# Redesigning a minibinder against an Arthrobacter methyltransferase

The target is a class I SAM-dependent methyltransferase from Arthrobacter.

Target sequence: MTTIRYQEFEQLSARLVGTLHGRVLEIGAGTGANFDSLAADVDWIGLEPDEASRAELDARAEARGYRTPALSSFAEAIPLGSASVDAVLGTAVLCSVRDPAAVLAEVRRILRPGGRAVFAEHVAAPPGTLKRALQSAVSPLAARLDRGCRWNRDTAALLEAANLRGDLQRMEISQGMLPSVPAILFSGTVSG

Starting binder: RNFKLTFLAQALLLSLFDDDDDEEAREEKRKQFEEFLEYVENNPSISEEDKELLRALYDFRFEQ

Modelled complex:
């Protein structure tokens, strides 16, 4: 498990996001944190169920010439046709969805053959470790503070089980003297 | 979602159970936790009970 600084993780994530082209659906788009990393020519579609976040997202998307309004549905039922997008992007979203298997099934459904899924996610530490036990102990408070995010969710295992095969980079992220936090960068394709 | 905010929240809550290396490390953790508490205090979606718990955890960790 490699430990990297938060700034290095951010650079790796931005480079991966910048490789996406064509029609890109961003699930859990929040207030548009990925806009500076996306290639200038993408046909971006946002999906964000939180109304307050979506209002800010739409304003920033409009200023950038992106499609508005963003979709308001939950990612468990994405209102797009099968094989209709070239890529799906999610950052810090799979930890907070109610049914990650359903979300990943929708991701597979809407991606065109050869389409890409990119995720940057916080994940559970390995089972049986002290960090995993601490994540579990604080998880109920974390969910109330962080809009339902479950810090003890094994999102890497969920991605592997969803038949979204590709590169999964596991790492620990550090900043200053704070304890490191486990995370992944995932880039996969849907095989036809 | 805001990956950085989620990262900071997790790192700070895990730090409740971490040992400090020296006084400089402790002070850095304290300052970052104080910034997080200000965000929490100004967030109407967070219950008063949870705010009180976080204040108590901060006091336990740093005001000993």
């Amino acid at each position: 498990m490699t430990t990297i600084r938060y700034q290095e993780f951010e650079q790796l994530s931005a480079r991966l996001v910048g490789t996406l082209h064509g029609r890109v659906l961003e699930i859990g788009a929040g207030t548009g944190a990925n806009f500076d990393s996306l290639a200038a020519d993408v046909d971006w579609i946002g999906l964000e169920p939180d109304e307050a976040s979506r209002a800010e997202l739409d304003a920033r998307a409009e200023a950038r010439g992106y499609r508005t309004p963003a979709l308001s549905s939950f990612a468990e039922a994405i209102p797009l046709g099968s094989a209709s997008v070239d890529a799906v992007l999610g950052t810090a979203v799979l930890c907070s969805v109610r049914d990650p298997a359903a979300v990943l099934a929708e991701v597979r459904r809407i991606l065109r053959p050869g389409g890409r899924a990119v995720f940057a996610e916080h994940v559970a530490a390995p089972p049986g470790t002290l960090k995993r036990a601490l994540q579990s102990a604080v998880s109920p408070l974390a969910a109330r503070l962080d809009r339902g995010c479950r810090w003890n969710r094994d999102t890497a295992a969920l991605l592997e089980a969803a038949n979204l095969r590709g590169d999964l980079q596991r790492m620990e992220i550090s900043q200053g003297m704070l304890p490191s936090v486990p995370a992944i960068l995932f880039s996969g394709t849907v095989s036809g | 979602r805001n990956f950085k905010l989620t990262f900071l929240a997790q790192a700070l809550l895990l730090s409740l159970f971490d040992d400090d290396d020296d006084e400089e490390a402790r002070e850095e953790k304290r300052k970052q936790f104080e910034e997080f508490l200000e965000y929490v205090e100004n967030n109407p979606s967070i219950s008063e009970e949870d705010k009180e718990l976080l204040r108590a955890l901060y006091d336990f960790r740093f005001e000993q």

All structures and binding effects here are predicted by computer, not measured in a laboratory.

## 1. Positions 1, 6 and 9

What happens when the starting binder takes R1->H, T6->N and A9->V?

Prediction: The candidate ranks about the same, so the start remains the current lead. In the first helix, N6 adds hydrogen bonds to target H122 and W151, while V9 rests on that tryptophan as alanine does. At the N-terminus, histidine loses arginine's bonds to target T91, S96 and R147, gaining one to A92. Gains and losses may cancel.

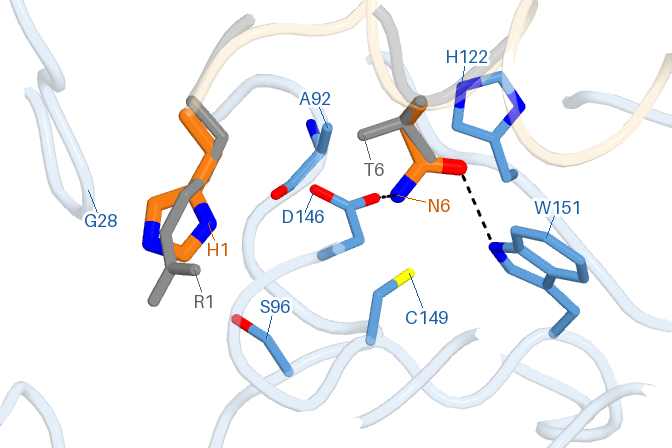
R1->H and T6->N near target S96, H122 and W151, with old side chains gray, new ones orange and target residues blue. Each close-up shows one of several predicted models, with close polar atoms joined by dashes; the description keeps to bonds found in a majority of the models.

## 2. Position 28

Does reversing a charge in the second helix, E28->K, matter?

Prediction: The ranking hardly moves, and the replacement is dropped. Glutamate lies against target G176 and M177, whereas lysine only grazes M177, suggesting that this contact contributes little.

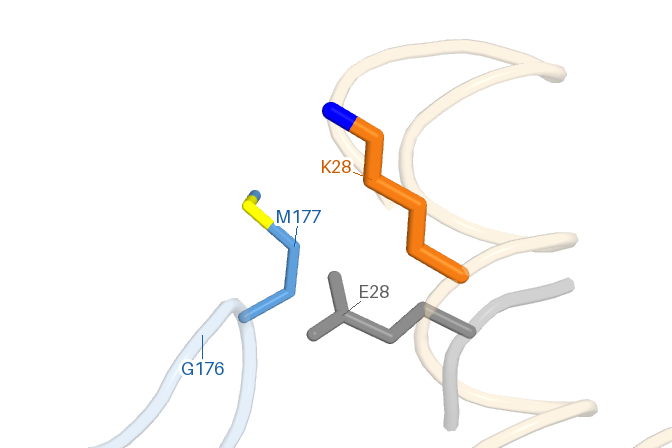
E28->K beside target G176 and M177.

## 3. Positions 6 and 14

How do T6->Q and L14->F fare together?

Prediction: This candidate ranks better and becomes the current lead. Q6 trades threonine's hydrogen bond to target D146 for one to W151. F14 keeps leucine's contacts with target L134 and P179 and adds K131, Q135, V181 and P182. The broad ring plausibly fills this patch more fully, though either replacement could contribute.

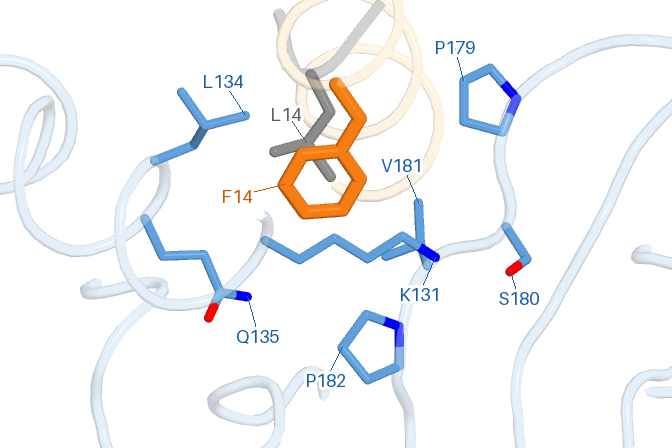
L14->F among target K131, L134, Q135, V181 and P182.

## 4. Positions 3, 11 and 53

What follows from F3->Y, A11->L and L53->A?

Prediction: The combination ranks worse and is discarded. F3, in the first helix, occupies a largely hydrophobic pocket and bonds through its backbone to target H122. Tyrosine loses that bond and its packing against target E121, H122 and I173, perhaps because the hydroxyl fits poorly. L11 adds contact with target V181; position 53 has no lasting contact either way.

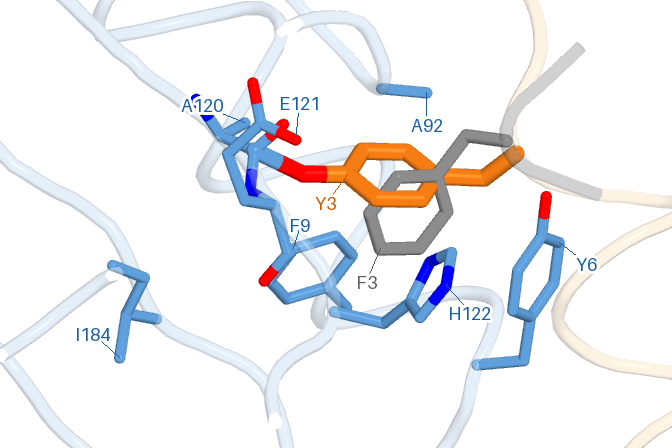
F3->Y near target Y6, F9, E121 and H122.

## 5. Positions 3, 9 and 17

How does the current lead respond to F3->H, A9->K and F17->W?

Prediction: It ranks worse with them, so none is kept. The smaller, polar H3 hydrogen-bonds to target H122 but loses Y6, E121 and I173. K9 gains a salt bridge to target D146, and W17 keeps phenylalanine's partners. A less completely filled pocket may outweigh the new charge pair.

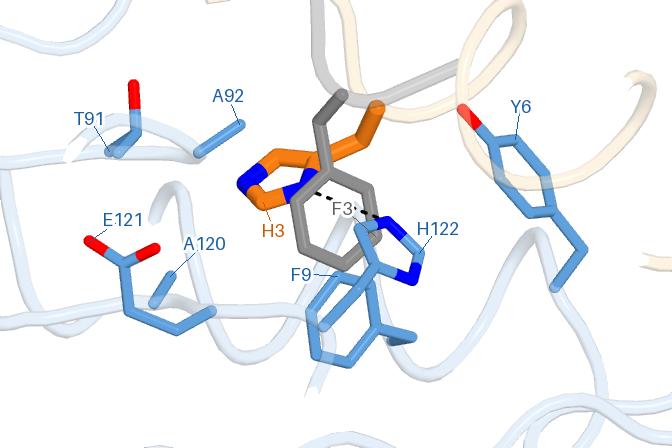
F3->H among target F9, T91, A120 and H122.

## 6. Position 17

What does F17->L do alone, at the end of the first helix?

Prediction: Leucine ranks better, giving a new current lead. Both side chains touch target L130 and L134, a greasy surface suited to either, and binder F14 loses its contact with L134. The contacts do not explain the gain.

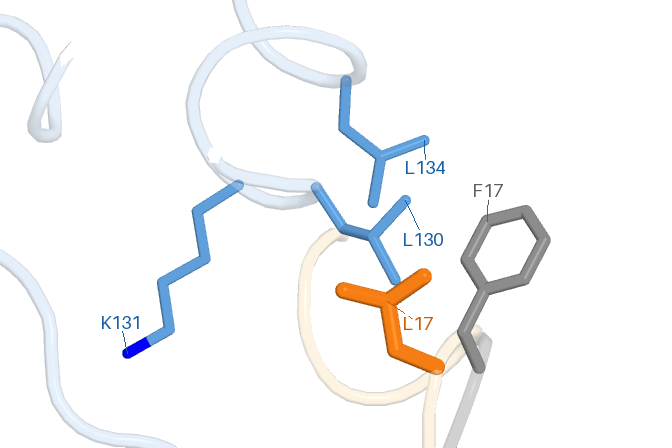
F17->L beside target L130 and L134.

## 7. Positions 1, 4 and 36

Where do R1->Q, K4->F and F36->Q leave the design?

Prediction: It ranks better, and all three carry forward. Q1 only brushes the target, giving up arginine's backbone bonds and salt bridge to target E48, but removing a positive charge near target R147. F4 keeps lysine's packing and backbone bond with target Y6, while Q36 largely lets go of target Q175 and L178. Reduced repulsion or aromatic packing could help, but neither is isolated.

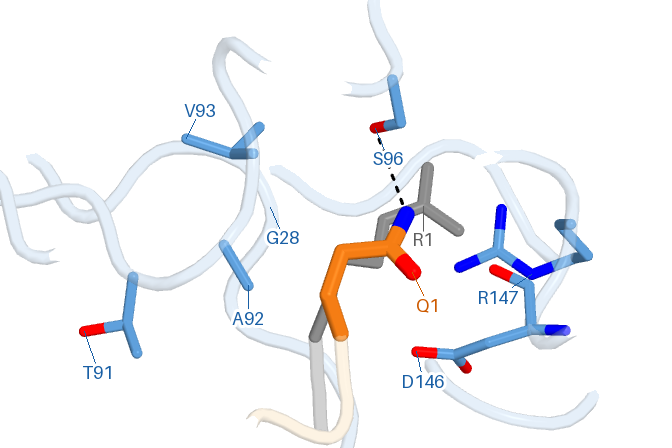
R1->Q near target G28, T91 and R147.

## 8. Positions 5, 11 and 32

What is the effect of L5->I, A11->G and Q32->E?

Prediction: The candidate ranks worse, leaving the current lead in place. I5 loses leucine's packing on target L145 and D146, and G11 loses alanine's on target L178. E32 keeps the hydrogen bond to target M177's backbone and touches more of that loop. Lost packing, and glycine's tendency to loosen helices, are plausible causes.

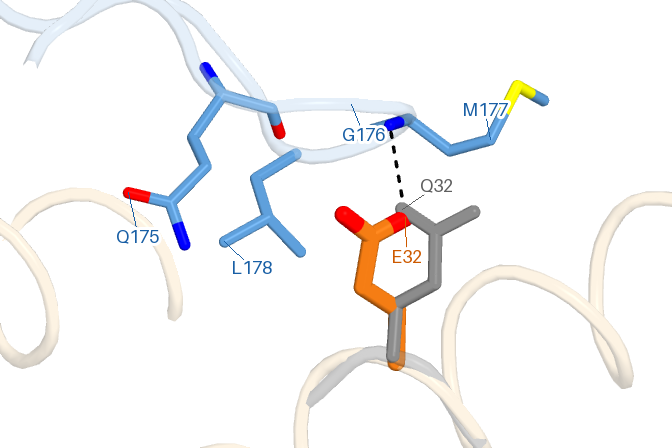
Q32->E along target G176, M177 and L178.

## 9. Positions 4 and 33

What if two rings become aliphatic, with F4->L and F33->M?

Prediction: This pair ranks worse and is set aside. L4 preserves the contacts with target Y6. In the second helix, M33 keeps target L178 but loses P179, and binder N2 and L5 also lose their hold on target D146. Flat rings may suit these surfaces, although the two effects cannot be separated.

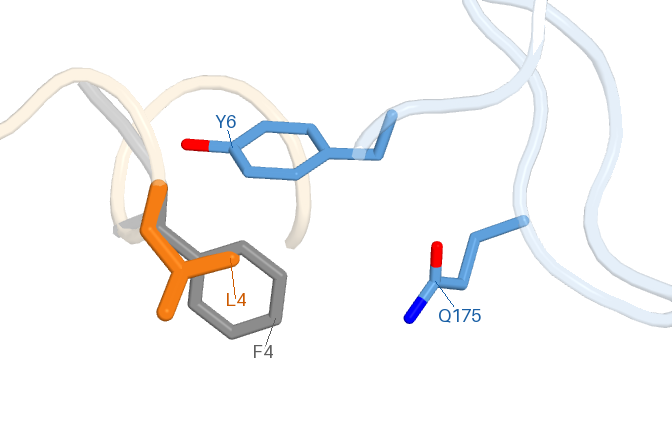
F4->L near target Y6 and Q175.

## 10. Positions 3 and 32

How does F3->Y perform alongside Q32->S?

Prediction: It ranks far worse, and the current lead stands. Tyrosine keeps most pocket contacts this time, losing target T91 and adding a hydrogen bond to E121's backbone. The shorter S32 loses glutamine's bond to target M177. Binder N2 and L5 again release target D146, so the cost may extend beyond the replaced residues.

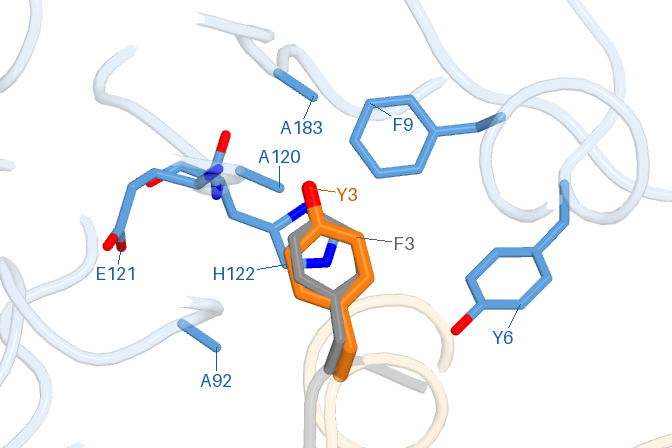
F3->Y among target Y6, F9, E121 and H122.

## 11. Positions 3, 6 and 32

What comes of F3->E, Q6->M and Q32->M?

Prediction: The result ranks far worse and is not retained. Of the pocket residues, E3 keeps only target T91 and A92, and burying a charge there is probably costly. The methionines cannot reproduce the glutamines' hydrogen bonds: position 6 loses those to target L145 and W151, and position 32 the one to target M177.

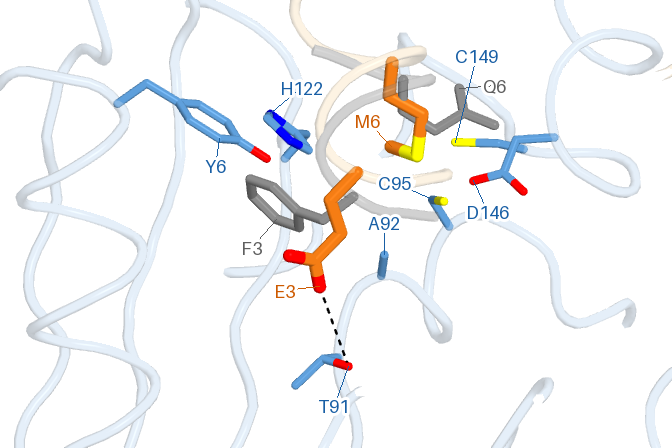
F3->E and Q6->M near target T91, A92, H122 and C149.

## 12. Position 14

What happens with F14->L alone?

Prediction: Restoring leucine ranks worse, so phenylalanine stays. L14 still touches target K131, P179 and V181, but no longer Q135 or P182. This single replacement supports the idea, from candidate 3, that the larger ring covers this patch better.

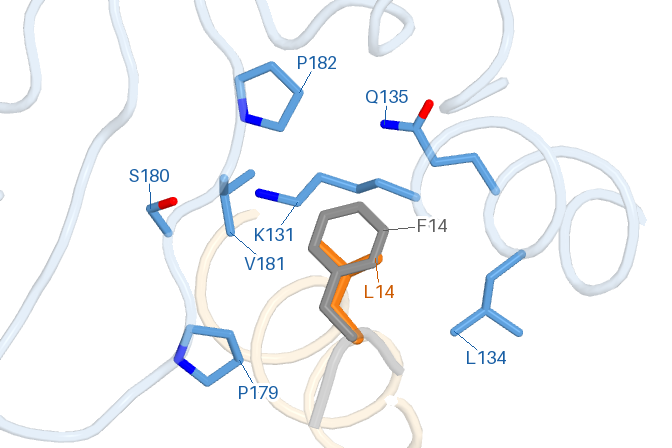
F14->L among target K131, Q135, P179 and P182.

## 13. Positions 3, 7 and 50

How do F3->Y, F7->V and D50->L compare with the current lead?

Prediction: Together they rank far worse and are dropped. Y3 bonds to target A120's backbone but loses E121, I173 and the bond to H122. The small V7 no longer reaches target Q175 or V181. In the third helix, L50 removes both a charge clash and a hydrogen bond with target D146. Shrinking the aromatic contact surface probably dominates.

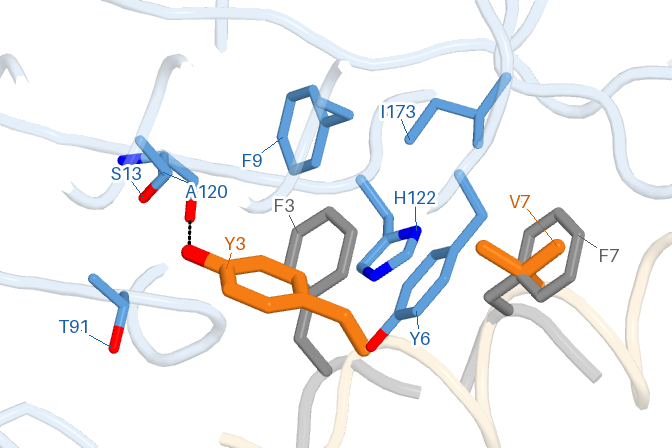
F3->Y and F7->V near target Y6, A120, H122 and I173.

## 14. Positions 1, 11 and 13

What do Q1->N, A11->S and L13->V bring?

Prediction: The candidate ranks better and takes over as the current lead. Where glutamine makes only glancing contacts, N1 packs against target A92 and D146 and hydrogen-bonds to S96 and D146's backbone. S11 exchanges packing on target L178 for a bond to P179's backbone. V13 keeps target L134, V138 and W151. The short polar side chains seem well placed, though individual credit is uncertain.

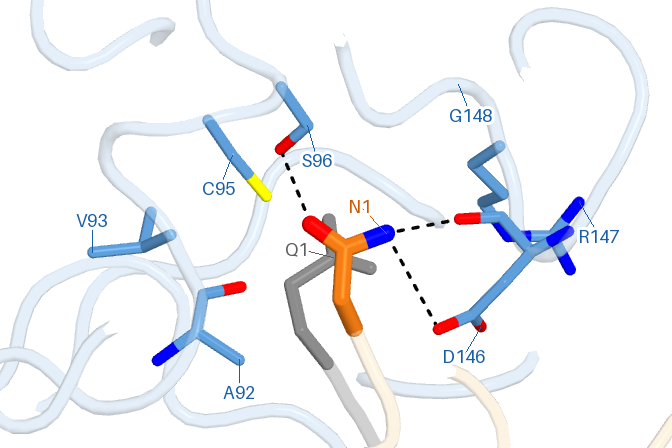
Q1->N near target A92, S96 and D146.

## 15. Positions 28, 43 and 49

Does shifting charges with E28->Q, N43->D and E49->K make a difference?

Prediction: The ranking is essentially unchanged, and the current lead is kept. Q28 touches target M177 as glutamate does, and loop position 43 still has no lasting contact. K49 gains a hydrogen bond to target R144's backbone, perhaps offset by bonds lost from binder N1 and S45.

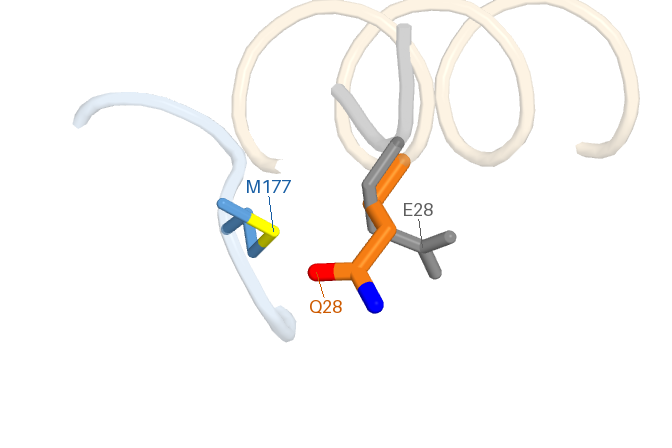
E28->Q beside target M177.

## 16. Positions 4, 14 and 33

What results from F4->M, F14->Q and F33->W?

Prediction: This set ranks far worse and is not adopted. M4 retains the contacts with target Y6, while W33 loses target P179. Q14 touches P179 and bonds to target S180's backbone, but gives up Q135, V181 and P182. Losing that ring likely contributes, consistent with candidate 12.

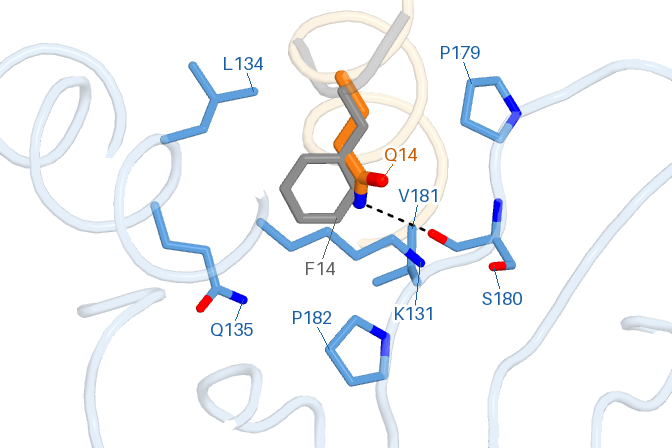
F14->Q among target K131, Q135, S180 and P182.

## The resulting design

Candidate 14 is the best overall, ranking far better than the start with a confidently predicted interface. It carries R1->N, K4->F, T6->Q, A11->S, L13->V, L14->F, F17->L and F36->Q.

Final binder: NNFFLQFLAQSLVFSLLDDDDDEEAREEKRKQFEEQLEYVENNPSISEEDKELLRALYDFRFEQ

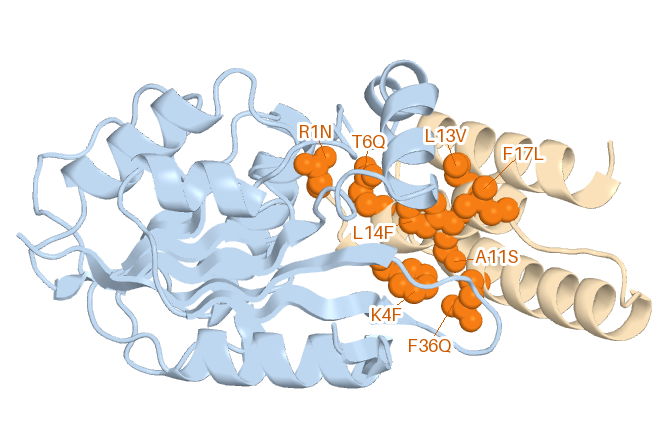
The final complex, with the target pale blue, the binder pale orange and side chains that differ from the start as orange spheres.

## What this target wants

The predictions favor a first helix rich in phenylalanine. Binder F3 fills the pocket around target Y6, F9, H122 and I173, with F4 and F7 alongside, while F14 covers the patch around target Q135, V181 and P182. Single replacements support phenylalanine over leucine at 14, but leucine over phenylalanine at 17; the other preferences rest on combined changes.

Polar side chains are favored where they reach a partner: N1 with target S96 and D146, Q6 with target W151, and S11 and Q32 with the backbone of target P179 and M177. Hydrophobic L5, V13 and F33 supply further packing, while the charge at binder position 28 appears unimportant.

The predictions argue against tyrosine, histidine or glutamate at position 3, since every candidate carrying one ranks worse, and against giving up the phenylalanines at 4, 7, 14 and 33. Here, an added hydrogen bond is not predicted to make up for lost aromatic packing.